Student: The target is a bacterial GIY-YIG domain-containing protein: MERGGCVYIITNYNNTTFYTGVTSDIQSRIYEHINHTHEHAFSKRYKLSKLVYYKFYPSIEEAINEEKRIKGGSRLKKITLIETLNPRWEDLYQKEVKHW

The starting minibinder is: SEELRRIDELRGSAKKEYRDNMRYLRELAAKASGEAREEIIEEARFARGLYIYEQAEIAILRRAARARQ

Computed backbone of the complex, before any changes:
Amino acid sequence: MERGGCVYIITNYNNTTFYTGVTSDIQSRIYEHINHTHEHAFSKRYKLSKLVYYKFYPSIEEAINEEKRIKGGSRLKKITLIETLNPRWEDLYQKEVKHW
Amino acid sequence: SEELRRIDELRGSAKKEYRDNMRYLRELAAKASGEAREEIIEEARFARGLYIYEQAEIAILRRAARARQ
């Protein structure tokens, strides 16, 4: 059975460090990032777990291709992409995804 | 081996993302001092740790793909 994919960007409290990833289950994946960061750091300020962008694709192959493109893109392109959908830089996991 | 090429492309993209993060943090640090600069250094430490973890995962993926060739 073909499953779709989700491309996402997570960042830290100060929005300075970006990590682009892809997953078939965004809810579980972000929960893992939150837990992993918590286990390795006691300062919330440096955690890389704030979800600032996500997009679903019909197939995992499309999502993987888009992940590579975004991950390899410039910092400015990532900021533009984020601000188009999330201009307030809110934590989309806390606001939306965790409630799904 | 198209799979190995895709993994190598992912590795390259991940390295570029890390380099971009470090360049930005370096620019911020150049403008900062004292506690603000120390905070930027700690952010860089976290970013390096994530990159090291990601590279280990990609290496595992590459090793598995090579074994299938």
């Amino acid at each position: 059975m073909e499953r779709g994919g989700c491309v996402y960007i997570i960042t830290n409290y100060n929005n300075t460090t970006f990590y682009t990833g892809v997953t078939s289950d965004i809810q579980s994946r972000i929960y893992e990032h939150i837990n992993h960061t918590h286990e390795h750091a006691f300062s919330k300020r440096y955690k890389l777990s704030k979800l600032v962008y996500y997009k679903f694709y019909p197939s995992i192959e499309e999502a993987i291709n888009e992940e590579k493109r975004i991950k390899g893109g410039s910092r400015l392109k990532k900021i533009t992409l984020i601000e188009t959908l999330n201009p307030r830089w809110e934590d989309l996991y806390q606001k939306e995804v965790k409630h799904w | 081996s198209e799979e190995l090429r895709r993994i190598d492309e992912l590795r390259g993209s991940a390295k570029k993302e890390y380099r971009d993060n470090m360049r930005y943090l370096r620019e911020l640090a150049a403008k900062a001092s004292g506690e603000a600069r120390e905070e930027i250094i700690e952010e860089a430490r976290f970013a390096r740790g994530l990159y090291i973890y990601e590279q280990a995962e990609i290496a595992i993926l590459r090793r598995a793909a090579r074994a299938r060739q």

Every structure and binding outcome here is a computational prediction, not a measurement.

The first mutant is Ser13Ala + Tyr24Gly. Ser13 touches target Lys71 and hydrogen-bonds to the backbone of target Lys68; Tyr24 rests against target Thr16 and Arg75. What would you expect this to do to binding?

Tutor: Probably weaken it, so the starting design remains the running best. Ala13 still touches target Lys71 but lacks the hydrogen-bonding hydroxyl, and Gly24 makes no lasting contact. Either loss could matter.

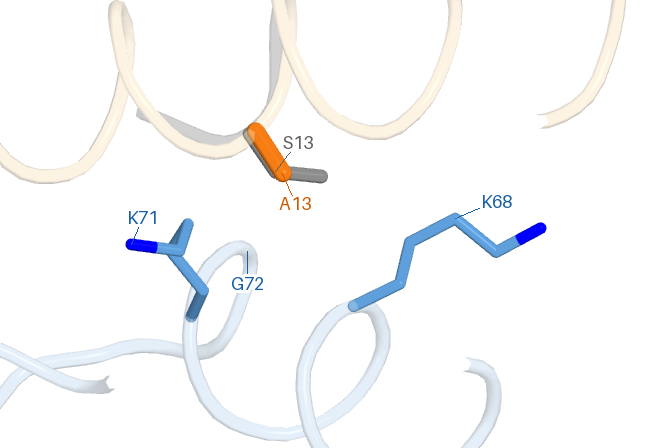
Ser13Ala beside target Lys68, Lys71 and Gly72, with the old side chain gray, the new one orange and target residues blue. Here and below, any dashes link polar atoms that lie close in one sampled model; a bond that most other predictions lack is treated as absent in the text.

Student: Tyr53 grazes target His36, and Glu57 has no steady partner. Tell me if Tyr53Glu + Glu57Lys compromises predicted binding.

Tutor: It doesn't; predicted binding strengthens, and both mutations are kept. Glu53 only brushes target His36 and His38, and Lys57 holds nothing steadily, so the contacts don't explain the gain.

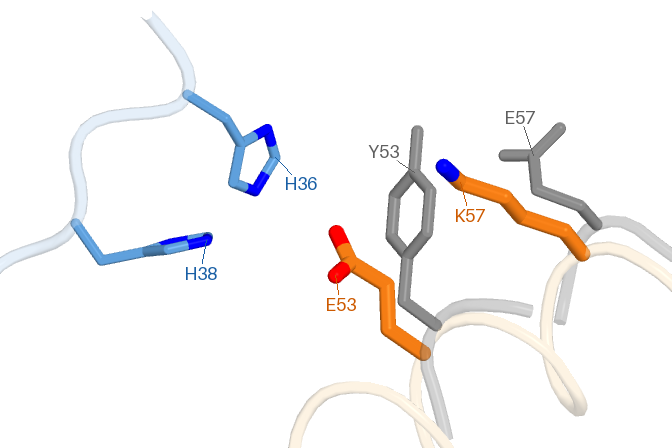
Tyr53Glu + Glu57Lys with target His36 and His38.

Student: Glu9 forms a salt bridge with target Lys68, Leu25 touches target Thr16, and Glu42 meets target Tyr46. Is Glu9His + Leu25Lys + Glu42Asp predicted to bind less well than the running best?

Tutor: Yes, far less well. The binder shifts, and although Asp42 still meets target Tyr46, His9 and Lys25 disengage. The lost charge pair and nonpolar contact may both contribute.

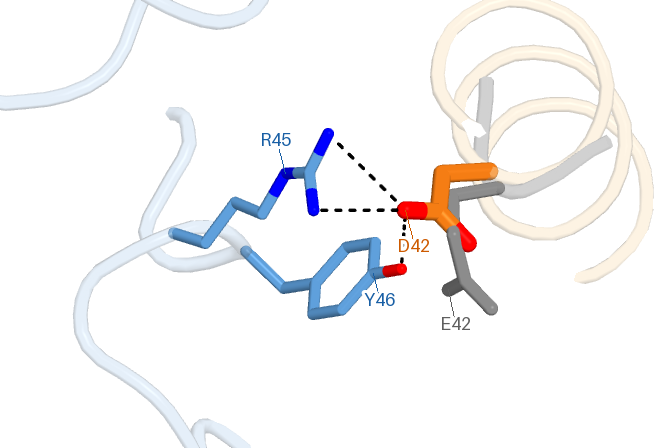
Glu42Asp near target Arg45 and Tyr46, with the old binder overlaid on the new pose.

Student: Ala14 grazes target Lys71, while Tyr24 and Glu42 lie against target Thr16, Arg75 and Tyr46. Identify the predicted impact of Ala14Glu + Tyr24Gln + Glu42Thr.

Tutor: Modelled binding is about the same, and the running best stays. Gln24 retains target Arg75, and Thr42 target Tyr46. Glu14 gains a salt bridge to target Lys71, but binder Glu17 and Glu54 lose theirs, suggesting the lysine merely changes partners.

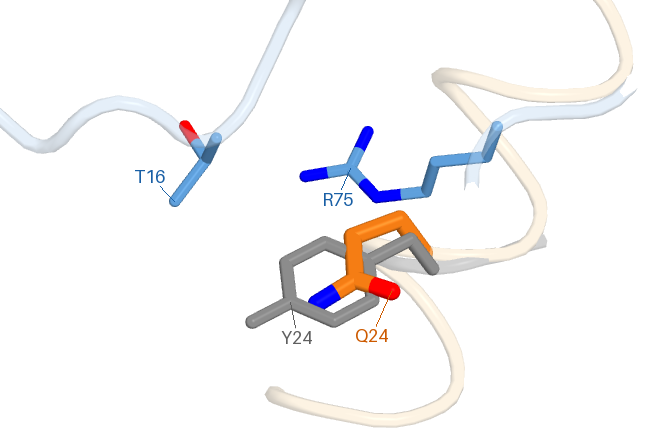
Tyr24Gln with target Thr16 and Arg75.

Student: Asn21 touches target Thr17 and hydrogen-bonds to the backbone of target Phe18; Tyr24 and Leu25 share target Thr16. What would you expect from Asn21Asp + Tyr24Met + Leu25Arg?

Tutor: Probably much weaker binding, with no reliable placement of the binder. Aspartate lacks asparagine's hydrogen-bond donor, which might matter, though these mutations can't be separated.

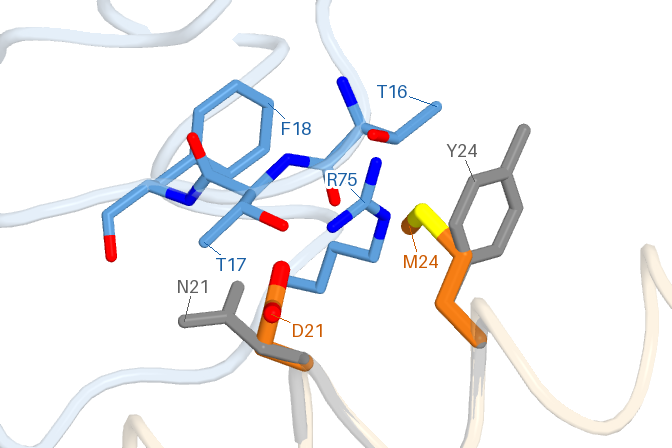
Asn21Asp + Tyr24Met overlaid on the earlier pose, with target Thr16, Thr17, Phe18 and Arg75.

Student: Asn21Glu + Leu25Phe alters the same contacts with target Thr16 through Phe18. Does it compromise modelled binding?

Tutor: Yes, severely. The binder moves, Glu21 only skims target Thr17 and Phe18, and Phe25 finds no stable partner. The backbone hydrogen bond is gone, suggesting that this strand prefers a neutral amide to an acid.

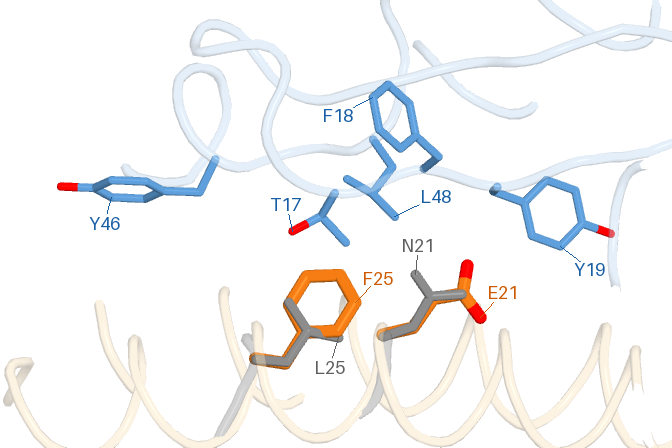
Asn21Glu + Leu25Phe near target Thr17, Phe18 and Tyr19, with the old binder overlaid on the new pose.

Student: Arg6 barely reaches target Glu61, and Ala14 grazes target Lys71. Is Arg6Phe + Ala14Ser expected to bind less well than the running best?

Tutor: No, it is predicted to bind better, and both mutations carry forward. Phe6 settles against target Ile64 and Lys68, while Ser14 only brushes target Lys71. The ring plausibly suits isoleucine and lysine's hydrocarbon stem, although binder Glu54 also gains a hydrogen bond to target Tyr19.

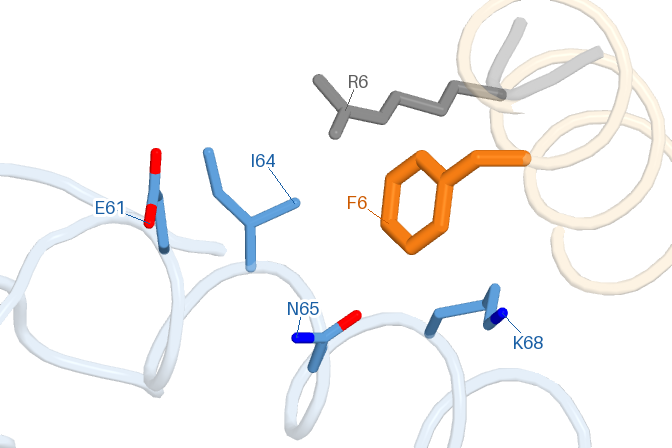
Arg6Phe with target Glu61, Ile64, Asn65 and Lys68.

Student: Arg23 has no lasting target contact, and Tyr24 still covers target Thr16 and Arg75. Identify the predicted impact of Arg23Glu + Tyr24Val.

Tutor: Computed binding strength decreases. Val24 reaches target Arg75 but not Thr16. The smaller side chain or the charge reversal at position 23 could be responsible.

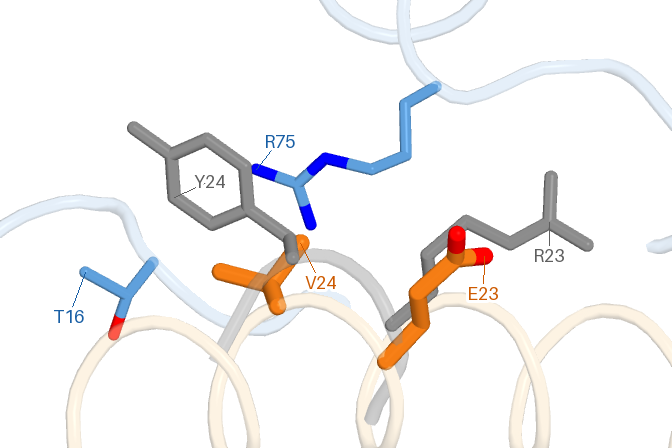
Arg23Glu + Tyr24Val with target Thr16 and Arg75.

Student: Lys16 touches target Gly72. Glu17 lies against target Tyr19, hydrogen-bonds to target Thr20 and forms salt bridges with target Lys71 and Lys78. What would you expect Lys16Ser + Glu17Ile to do?

Tutor: Probably weaken binding greatly; no dependable complex emerges. Isoleucine can neither pair with lysines nor accept side-chain hydrogen bonds, a likely cause, though Ser16 may contribute.

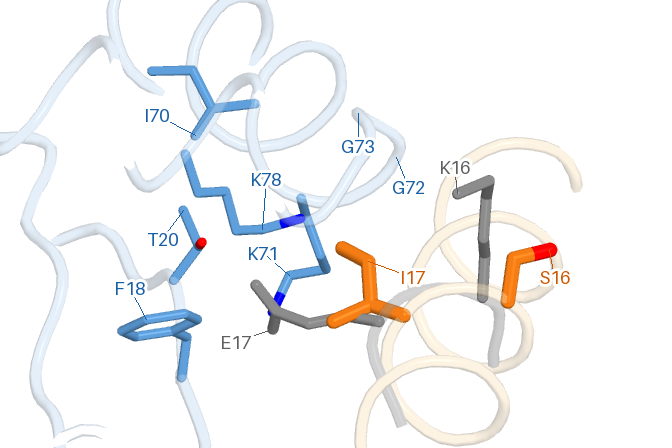
Lys16Ser + Glu17Ile overlaid on the earlier pose, with target Thr20, Lys71, Gly72 and Lys78.

Student: Met22 has no steady partner, Tyr24 meets target Thr16 and Arg75, and Leu50 touches target Tyr19 and Leu48. Tell me if Met22Ile + Tyr24Val + Leu50Phe compromises predicted binding.

Tutor: It doesn't; predicted binding improves, making this the running best. Phe50 nestles against target Tyr19, Thr20 and His33, Val24 keeps target Arg75, and Ile22 stays unengaged. Since Val24 also appears in a losing mutant, aromatic packing by Phe50 is a tempting explanation, but it isn't isolated.

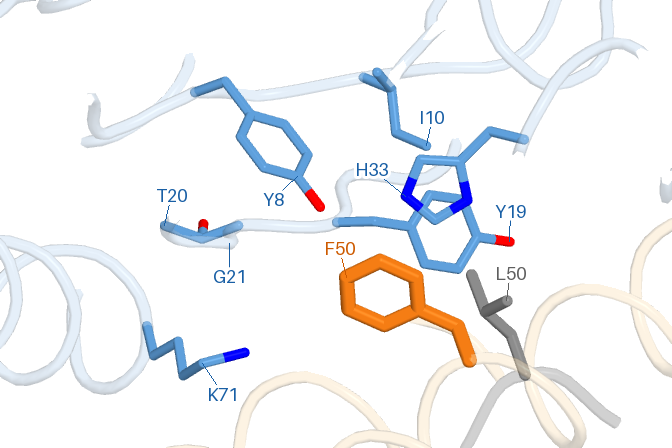
Leu50Phe with target Tyr19, Thr20 and His33.

Student: Glu17 holds target Thr20, Lys71 and Lys78, Glu39 has no regular partner, and Ala47 touches target Tyr19. Is Glu17Asp + Glu39Asp + Ala47Thr predicted to bind less well?

Tutor: Yes, far less well, in a shifted position. Asp17 keeps target Lys71 and the Thr20 backbone but loses Lys78 and the Thr20 side chain. Thr47 disengages, while Asp39 pairs with target Arg45. Aspartate may be too short at 17, and threonine too bulky at 47.

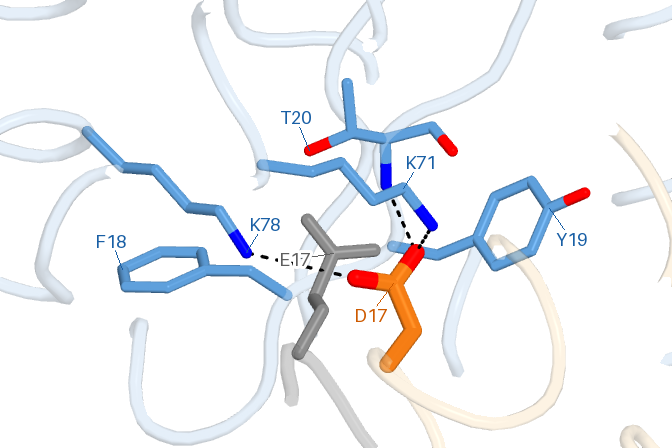
Glu17Asp with target Tyr19, Thr20, Lys71 and Lys78.

Student: Phe6 lies on target Ile64, Asn65 and Lys68, and Phe50 on target Tyr19, Thr20 and His33. Identify the expected impact of Phe6Tyr + Phe50Ala.

Tutor: Predicted binding strength decreases, and the binder repositions. Tyr6 keeps target Ile64 and hydrogen-bonds to target Glu67, but Ala50 loses contact. That bond seemingly cannot repay the lost packing.

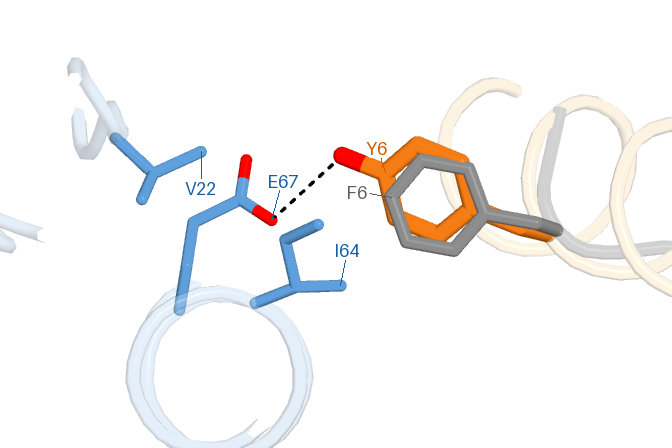
Phe6Tyr near target Val22, Ile64 and Glu67, with the old binder overlaid on the new pose.

Student: Glu9 pairs with target Lys68, and Asp20 leans on target Arg75. What would you expect from Glu9Asp + Asp20Pro?

Tutor: Probably far weaker binding; the binder can't be placed with confidence. Proline may disrupt its first helix, and the shorter Asp9 might miss the lysine.

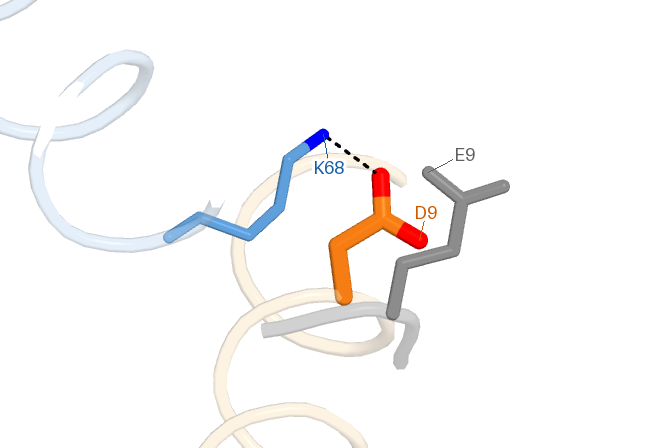
Glu9Asp with target Lys68.

Student: Glu17 spans target Phe18, Tyr19, Thr20, Lys71 and Lys78, while binder Glu42 now touches target Phe42 and Ser43. Does Glu17Asp + Glu42Ala compromise modelled binding?

Tutor: Yes, modelled binding weakens. Asp17 touches target Lys71 and pairs with Lys78 but no longer hydrogen-bonds to Thr20; Ala42 merely grazes target Leu48. Again, aspartate seems unable to reach all of glutamate's partners.

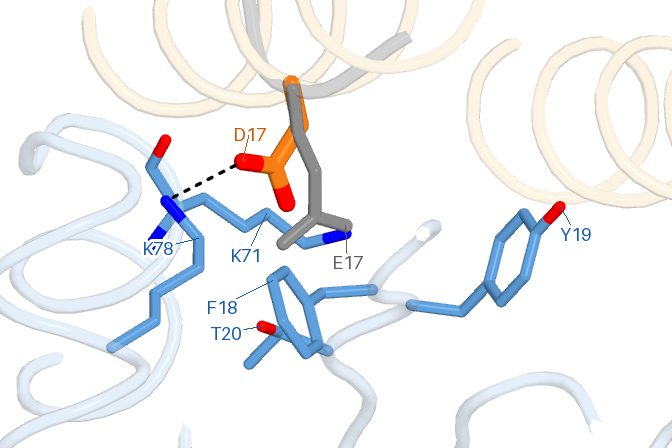
Glu17Asp with target Phe18, Thr20, Lys71 and Lys78.

Student: Val24 touches target Arg75, and Glu54 pairs with target Lys71 near the like-charged target Glu67. Is Val24Phe + Glu54Trp predicted to bind less well than the running best?

Tutor: Yes, much less well. Phe24 reaches target Thr16 and Arg75, and Trp54 meets target Tyr19, Arg29 and His33, hydrogen-bonding to the tyrosine. But the salt bridge disappears, and binder Phe6 and Leu10 leave target Lys68 as the pose changes. Tryptophan's bulk may push the binder aside.

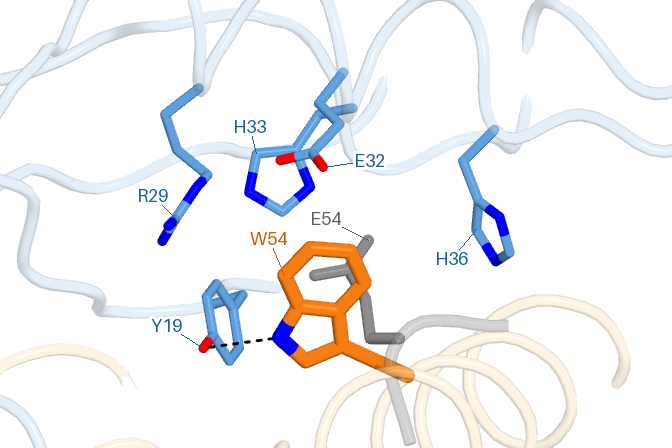
Glu54Trp near target Tyr19, Arg29 and His33, with the old binder overlaid on the new pose.

Student: Glu17His + Glu42Pro replaces the glutamate bridging target Lys71 and Lys78 and the one touching target Phe42 and Ser43. Identify its predicted impact.

Tutor: Computed binding strength falls sharply, leaving no trustworthy bound arrangement. Histidine lacks the negative charge those lysines appear to favor, and proline may distort the binder's second helix.

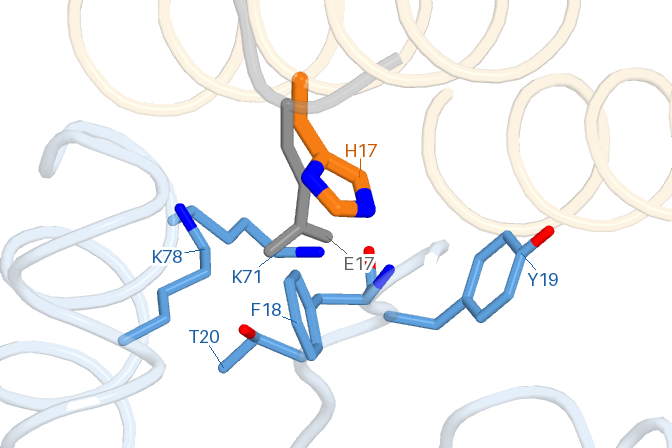
Glu17His overlaid on the earlier pose, with target Thr20, Lys71 and Lys78.

Student: Which design is best overall?

Tutor: The one carrying Arg6Phe + Ala14Ser + Met22Ile + Tyr24Val + Leu50Phe + Tyr53Glu + Glu57Lys. Its interface is confidently modelled, and it is predicted to bind far better than the start: SEELRFIDELRGSSKKEYRDNIRVLRELAAKASGEAREEIIEEARFARGFYIEEQAKIAILRRAARARQ

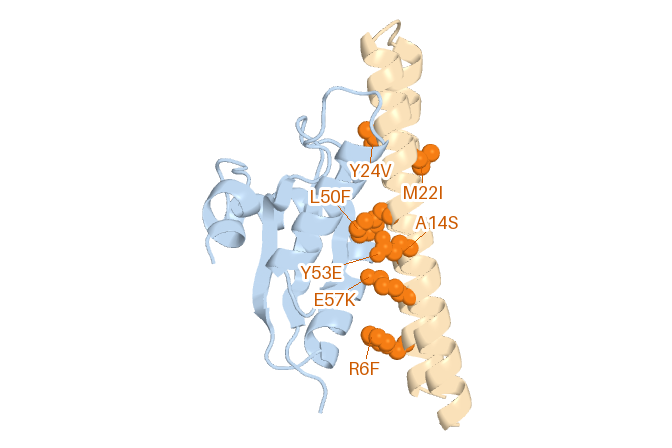
The final complex, with the target pale blue, the binder pale orange and side chains differing from the start as orange spheres.

Student: What does this target want from a binder?

Tutor: Mutations come in groups here, so individual roles are inferred. The predictions favor a polar center: Glu17, long enough to join target Thr20, Lys71 and Lys78, and the amide of Asn21 at the backbone of target Phe18. Binder Glu9 and Ser13 engage target Lys68, while binder Glu53 and Glu54 pair with target Arg29 and Lys71, respectively.

They also favor aromatic packing, with Phe6 on target Ile64 and Lys68, and Phe50 against target Tyr19 and His33. They disfavor shortening or neutralizing Glu17, acids at 21, alanine at 50, tryptophan at 54 and prolines within either helix.